A histidine, able both to stack its ring and to form hydrogen bonds, sits on a helix of the target, a DUF4440 domain-containing protein from Pseudomonadota. A leucine and a phenylalanine share that helix, and the site extends to an acidic, proline-rich loop and a run of glycines.

The target sequence, possibly one domain of the protein, is: MGQSAPGRFRHHRSQQRRGLMTRERREQEIRALIDDWTDAICNGDIKRVLENRTDDIVLYDVPEPLQSTGIKAYEATWSLFFDHNPAGPNRFCFRDIQIVAGEDVAYAFGRLVIGGGDAHCRLTLGLRRVNGEWKVTHEHHSMPIKLG

The starting design, a helical minibinder of 94 residues, is: MSEEQKKYLKKINKKKKRIKKLMKAVKKNKKLSKDIKKKAISTLRRMMKELEEYEKEVNSSGGDFSEDFDGKFNYFMWYATKAILYIEKIVKKN

Modelled complex:
């Protein structure tokens, strides 16, 4: 005994739900990567901070130089950061995150809070899927300039 | 003056001295291009100005500093150190 009308309706909804879950799965994977990264920063765990970054990552940061290229330069920036900014709970928060995820390329952006209080920096991440895993290939930190 | 105010001011004054020394080294360097010198001095002057603004804020405080202030201050000090190291490397290379 077949369910002709409910089966056709279920099949159509299943295809639509499968597409939505795939996009939701991609976004959830990226959110998990970001959450792990911010947790690593709060714990001062430089090895975990470097996870899921590509060897050729390009960093645009607020201070000089104009850019830092490669995982070694990226690591050195974080080592210097922790020399000045003690790790601790809520010392680094990435908030209001928006994710636009394609199959193999994605970007995420939001606001950063460093040291507590209100957000005072912006962050954009560029990601690629490498061997089935999301990896950050570009990281851009910015702040508005002060007028006055 | 509170002990916390003294702590911030010590860090500020140390950084100001380092920046002043580096500005002299940039100006004296005969191998750096005019354009590179101009950009380096401009960067160091901006940092000096921000340090002066932090100094005013620390001096006018009641000695209590929020996590927001501490976070912004520490972030700036990191930012200043990174730029100083970069400029020092340029001067040393030439």
């Amino acid at each position: 005994m077949g369910q002709s009308a409910p089966g056709r309706f279920r099949h159509h909804r299943s295809q639509q739900r499968r597409g939505l879950m795939t996009r939701e799965r991609r976004e959830q994977e990226i959110r998990a990567l970001i959450d792990d990264w911010t947790d690593a920063i709060c714990n001062g765990d430089i090895k975990r901070v470097l996870e899921n970054r590509t060897d050729d990552i390009v960093l645009y940061d607020v201070p000089e130089p104009l850019q830092s290229t490669g995982i070694k330069a990226y690591e050195a920036t974080w080592s210097l950061f922790f020399d000045h900014n003690p790790a601790g709970p809520n010392r680094f928060c990435f908030r209001d995150i928006q994710i636009v995820a394609g199959e193999d390329v994605a970007y995420a952006f939001g606001r950063l809070v460093i040291g507590g209080g209100d957000a005072h920096c912006r962050l954009t991440l560029g990601l690629r899927r490498v061997n089935g895993e999301w990896k950050v290939t570009h990281e851009h930190h910015s702040m508005p300039i002060k007028l006055g | 003056m509170s002990e916390e105010q003294k702590k911030y001011l010590k860090k500020i004054n140390k950084k100001k001295k380092r920046i002043k020394k580096l500005m002299k080294a940039v100006k004296k360097n005969k191998k750096l291009s005019k354009d590179i010198k101009k950009k380096a001095i401009s960067t160091l002057r901006r940092m000096m100005k921000e340090l002066e603004e932090y100094e005013k804020e620390v001096n006018s405080s009641g000695g209590d500093f929020s996590e927001d202030f501490d976070g912004k201050f520490n972030y700036f000090m990191w930012y200043a150190t990174k730029a100083i190291l970069y400029i020092e490397k340029i001067v040393k290379k030439n």

All structures and outcomes here are computed, reflecting predicted interface quality without support from experiment. Each candidate is made from the best design so far, called the template, and compared with it. The starting design has no reliably predicted position on the target.

## Candidate 1: A83P

The replacement A83P, in the binder's third helix, scores above the starting design. The binder now takes a defined position, with its P83 just grazing the target's loop residues P63 and E64. So light a contact hardly explains the gain; proline tends to bend helices, so it may act through the backbone. This candidate becomes the template.

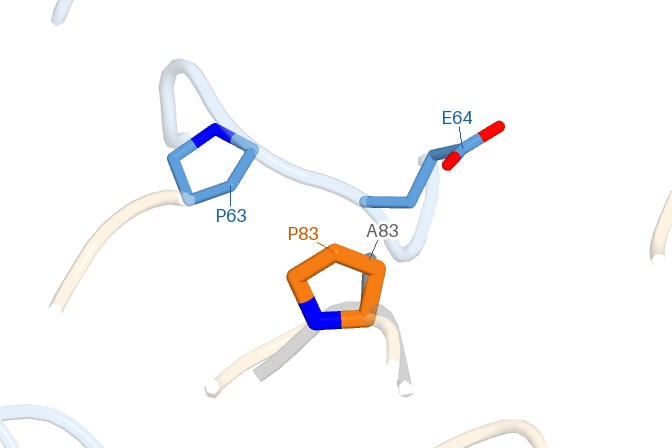
A83P beside target P63 and E64, with the old side chain in gray, the new one in orange and target residues in blue. These views use one predicted model apiece and draw its polar contacts as dashes; a bond that most other predictions lack is treated as absent in the text.

## Candidate 2: W78Y, Y79N and T81S

Made together in helix 3, W78Y, Y79N and T81S score above the template. Binder W78 lies against target D61, P63, L80, F81 and H84. Tyrosine keeps the contacts with L80, F81 and H84 and adds a hydrogen bond to D61, suggesting that a ring with a polar tip suits this boundary between nonpolar and acidic surface.

The smaller binder N79 retains target P63 but gives up V62, while S81, like the threonine before it, touches target L80 and hydrogen-bonds to H84. Elsewhere, binder M77 meets H84, and binder D68 shifts its hydrogen bond from the backbone of target G117 to that of D118. No replacement can be credited alone, and all three are carried forward.

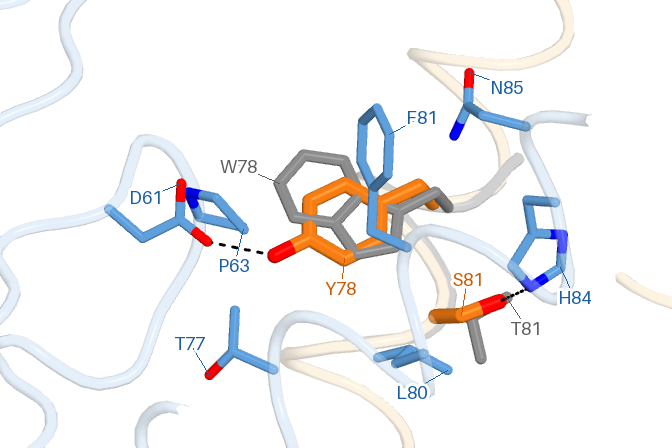
W78Y and T81S among target D61, P63, T77, L80, F81, H84 and N85.

## Candidate 3: G71N

With G71N in helix 3, the candidate scores far below the template. Binder G71 only brushes target I114 and G115, yet with asparagine the binder can no longer be placed reliably. The helix probably approaches too closely here to admit a larger side chain. Glycine stays.

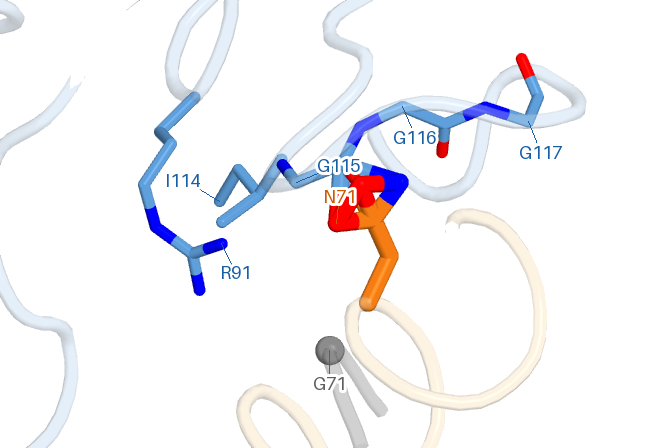
G71N near target R91, I114, G115, G116 and G117.

## Candidate 4: P83Y and Y86H

The helix 3 pair P83Y and Y86H scores above the template. Binder P83 by now rests on target P63 and E64, and tyrosine does the same. Binder H86 keeps the old tyrosine's contact with target P65 and also reaches E64.

Farther away, binder D70 gains a salt bridge with target R91, and binder E67 meets target G116. Binder T43 and R46 lose their polar links to E64, and binder K82 leaves P65. Removing proline may let the helix settle more regularly along the site, although the two replacements are not tested apart. Both enter the template.

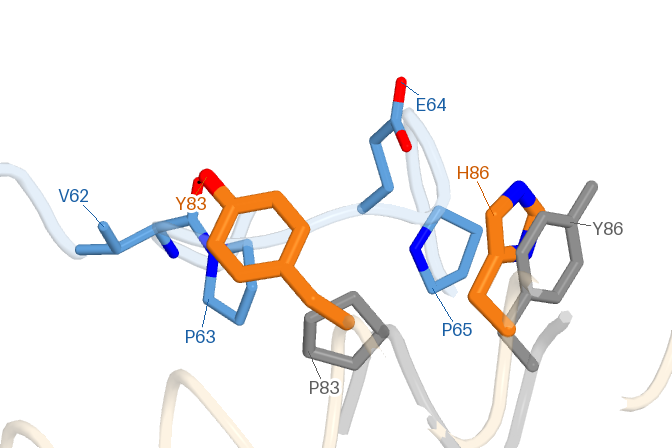
P83Y and Y86H along target V62, P63, E64 and P65.

## Candidate 5: K72Y and M77F

Two new aromatic rings in helix 3, from K72Y and M77F, give a candidate that scores far below the template. Binder Y72 lies against target H120 as lysine does, and F77 presses on target H84, which methionine only skims in this template. Binder E67 loses target G116. These modest changes do not explain so large a fall, and neither replacement is kept.

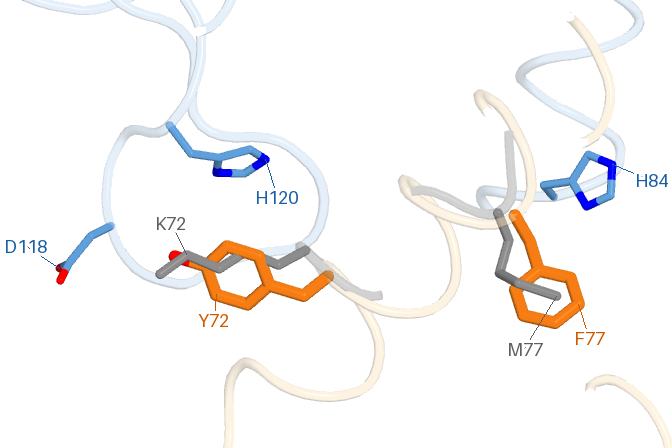
K72Y and M77F with target H84, D118 and H120.

## Candidate 6: Y75W and Y83L

The candidate carrying Y75W and Y83L, both in helix 3, scores below the template. Binder Y75 occupies a hydrophobic patch formed by target F81, I114, C121 and M143, and tryptophan reaches the same residues. Binder L83 keeps target E64 but loses P63.

Binder N74 gains a hydrogen bond to the backbone of target H84, while binder E67 and K72 part from target G116 and H120. The bulkier tryptophan may displace its neighbors, but the leucine could also be responsible. The template is unchanged.

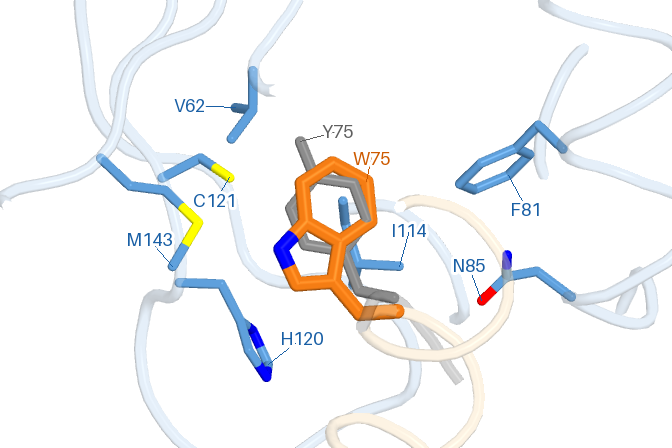
Y75W amid target V62, F81, N85, I114, H120, C121 and M143.

## Candidate 7: K72N and K82E

Combining K72N and K82E in helix 3 scores far below the template, and no dependable complex is predicted. In the template, binder K72 leans on target H120, while K82 lies between target P63 and L80 and forms a salt bridge with D61. Glutamate would set one negative charge against another. That repulsion is a likely cause, though K72N may contribute. Both lysines remain.

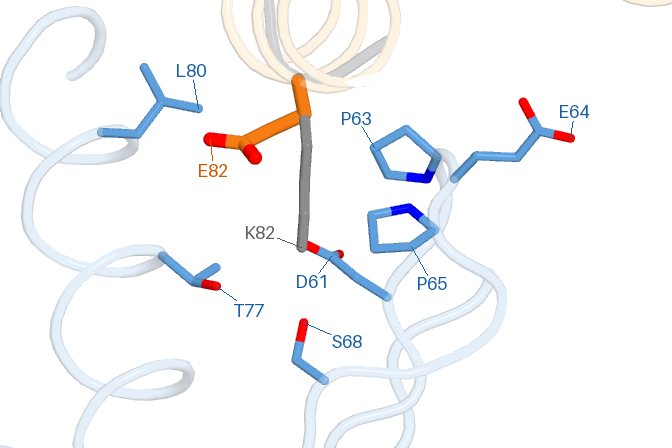
K82E laid onto the template's pose, near target D61, P63, E64, P65, S68, T77 and L80.

## Candidate 8: E67N and N74D

E67N and N74D, which move a negative charge along helix 3, score far below the template. The binder again loses its defined position. Its E67 ordinarily contacts target G116, and its N74 sits at the fringe of target H84, N85, P86 and R91. Aspartate lacks asparagine's hydrogen-bond donor and is costlier to shield from water, which may matter here, but the contacts do not settle the cause. The pair is discarded.

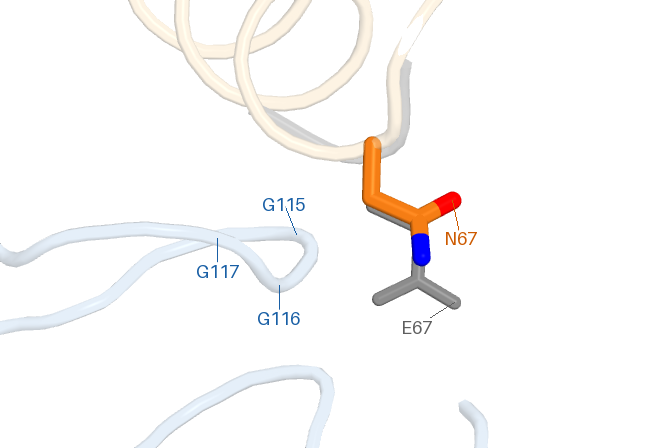
E67N laid onto the template's pose, beside target G115, G116 and G117.

## Candidate 9: M23I and D68E

M23I in helix 1 and D68E in helix 3 together score above the template. Binder position 23 makes no lasting target contact with either side chain. Binder D68 touches target G117 and hydrogen-bonds to the backbone of D118; the longer glutamate gives up that bond and lies along G116 and G117, where the lack of side chains may allow a close fit.

Binder N74 also settles against target H84, and K82 regains target P65. Binder E67, Y75 and Y83 lose target G116, M143 and P63, respectively. Location makes D68E the likelier cause of the gain, but it is not isolated. Both replacements are carried forward.

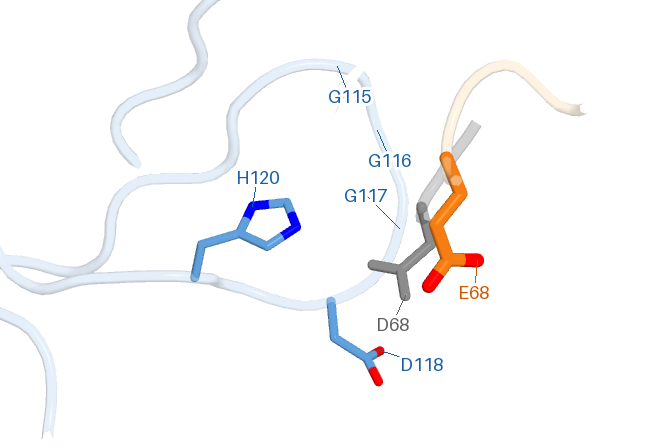
D68E beside target G115, G116, G117, D118 and H120.

## Candidate 10: K72H

On its own, K72H in helix 3 scores about level with the template. The binder trades lysine's contact with target H120 for a hydrogen bond from histidine to the backbone of target G116. The exchange appears even, suggesting that lysine itself is not essential here. The template keeps K72.

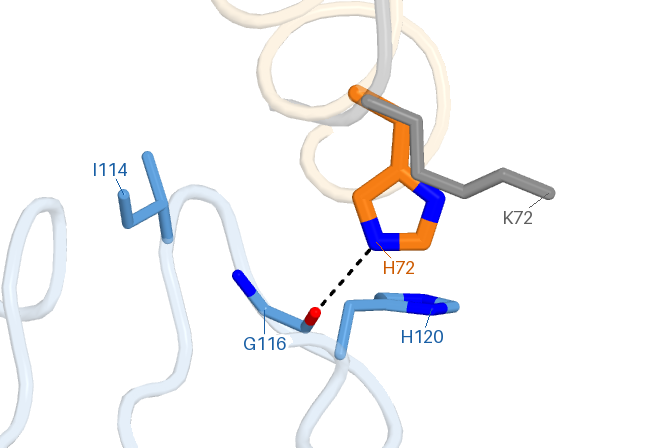
K72H with target I114, G116 and H120.

## Candidate 11: E4Q

The replacement E4Q, early in helix 1, scores much the same as the template. Neither side chain holds a contact with the target, so this charge seems to matter little to the interface. The replacement is not adopted.

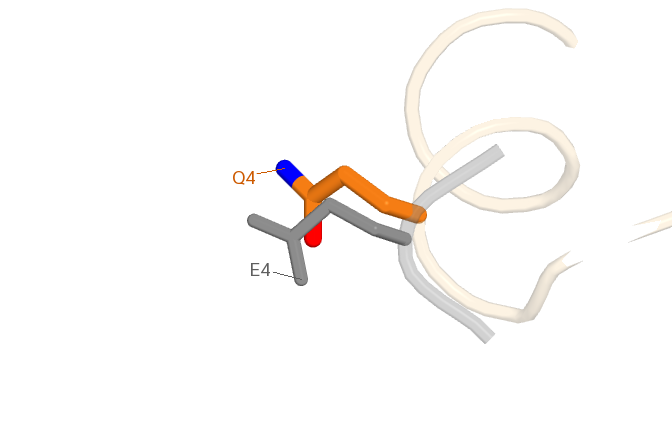
E4Q, with no target residue close enough to be drawn.

## Candidate 12: K20R

With K20R in helix 1, the candidate scores roughly on a par with the template. Arginine preserves the positive charge and, like lysine, makes no persistent target contact. K20 stays.

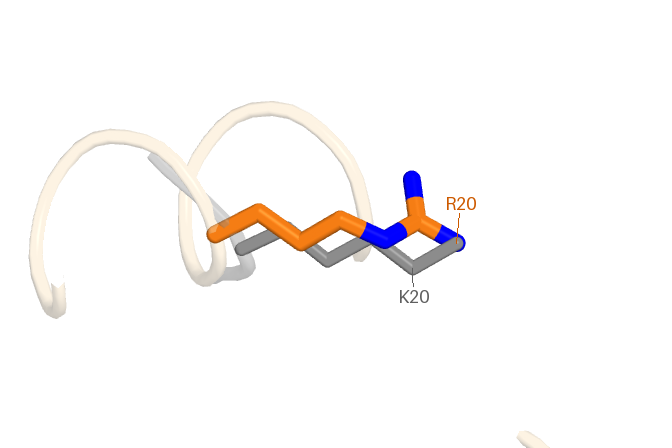
K20R, with no target residue within drawing range.

## Candidate 13: N74Q, N79L and Y83M

The helix 3 replacements N74Q, N79L and Y83M score below the template. Binder Q74 keeps asparagine's contacts with target H84 and N85. On the target's acidic loop, binder L79 adds V62 to P63, and binder M83 adds P63 to E64.

Binder E67 gains a hydrogen bond to target N90, the backbones of binder E68 and target G115 form another, and Y75 recovers target M143, although K82 loses target P65. The contacts do not account for the decline: a more extensive interface need not be predicted to bind better. None of the three is kept.

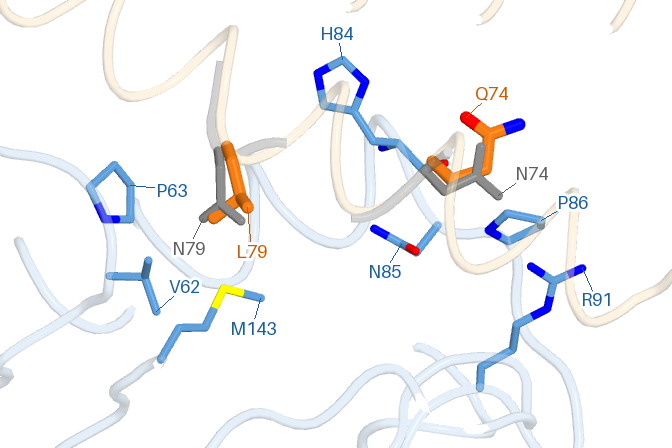
N74Q and N79L among target V62, P63, H84, N85, P86, R91 and M143.

## Candidate 14: K21R and K56A

K21R in helix 1 and K56A in helix 2 score about even with the template. Neither position engages the target steadily, before or after. Binder Y75 picks up target M143 and Y78 picks up target T77, without evident benefit. The template stands.

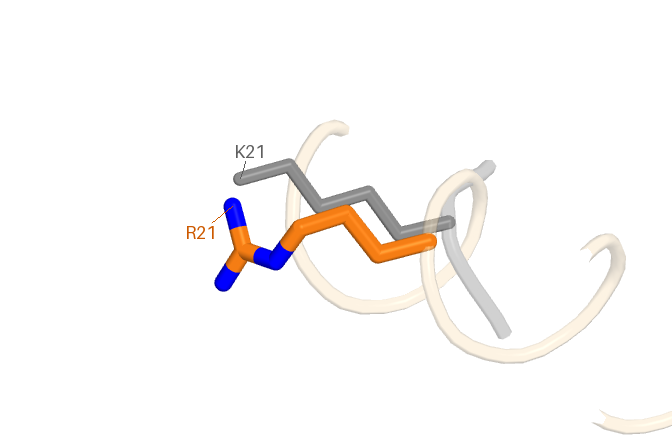
K21R, with no target residue near enough to show.

## Candidate 15: K15N, M77S and K82R

A candidate with K15N in helix 1, plus M77S and K82R in helix 3, scores below the template. Around target H84, binder position 15 loses a faint contact, S77 keeps methionine's contact and adds a hydrogen bond, and S81 loses its own hydrogen bond. The serines may compete for the histidine.

Binder R82 preserves the salt bridge with target D61, but leaves P65 and hydrogen-bonds to target S68 instead of T77. Either rearrangement could underlie the decline, and the replacements are dropped.

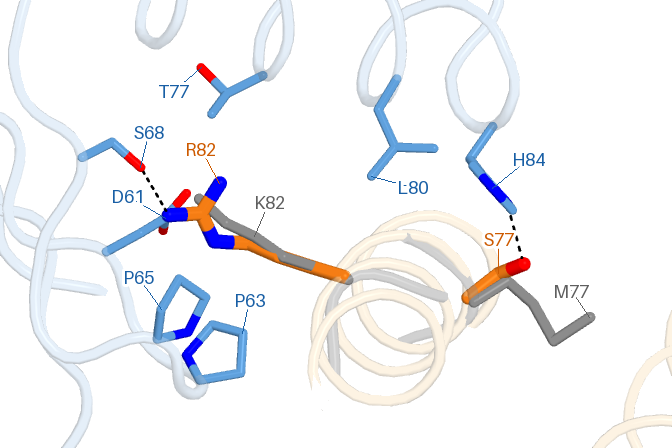
K82R and M77S with target D61, P63, P65, S68, T77, L80 and H84.

## The final design

Candidate 9 is the best design overall, scoring far above the start with a confidently predicted interface. It carries M23I, D68E, W78Y, Y79N, T81S, Y86H and, by way of proline, A83Y.

Its sequence is: MSEEQKKYLKKINKKKKRIKKLIKAVKKNKKLSKDIKKKAISTLRRMMKELEEYEKEVNSSGGDFSEEFDGKFNYFMYNASKYILHIEKIVKKN

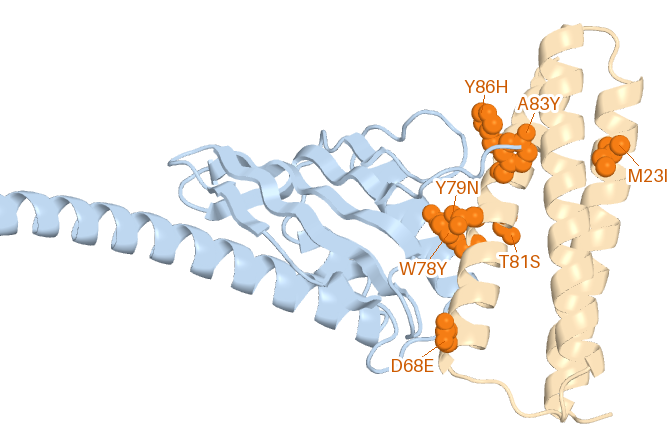
The final complex, with the target in pale blue, the binder in pale orange and side chains that differ from the start as orange spheres.

The predictions favor a binder that lays helix 3 along the site. At its center are two tyrosines: Y75 against target F81, I114 and C121, and Y78 against target L80, F81 and H84, with a hydrogen bond to D61. Binder K82 supplies a positive partner for D61, and L85 adds nonpolar contact with L80. Target H84 is surrounded by the binder's neutral amide N74, flexible M77 and small, hydrogen-bonding S81.

At one end, the favored design has acidic side chains, with E68 along the target's glycine loop and D70 paired with target R91. Glycine follows at binder position 71, and either lysine or histidine serves at 72. At the other end, binder N79, Y83 and H86 follow the target loop from P63 to P65, with H86 hydrogen-bonding to E64.

The clearest thing to avoid is asparagine at binder position 71, and probably other bulk there. On the evidence of combined replacements only, the predictions also disfavor a negative charge at 74 or 82, the aromatic pair Y72 and F77, tryptophan at 75, and leucine or methionine in place of Y83. Candidates altered only away from the interface make little predicted difference.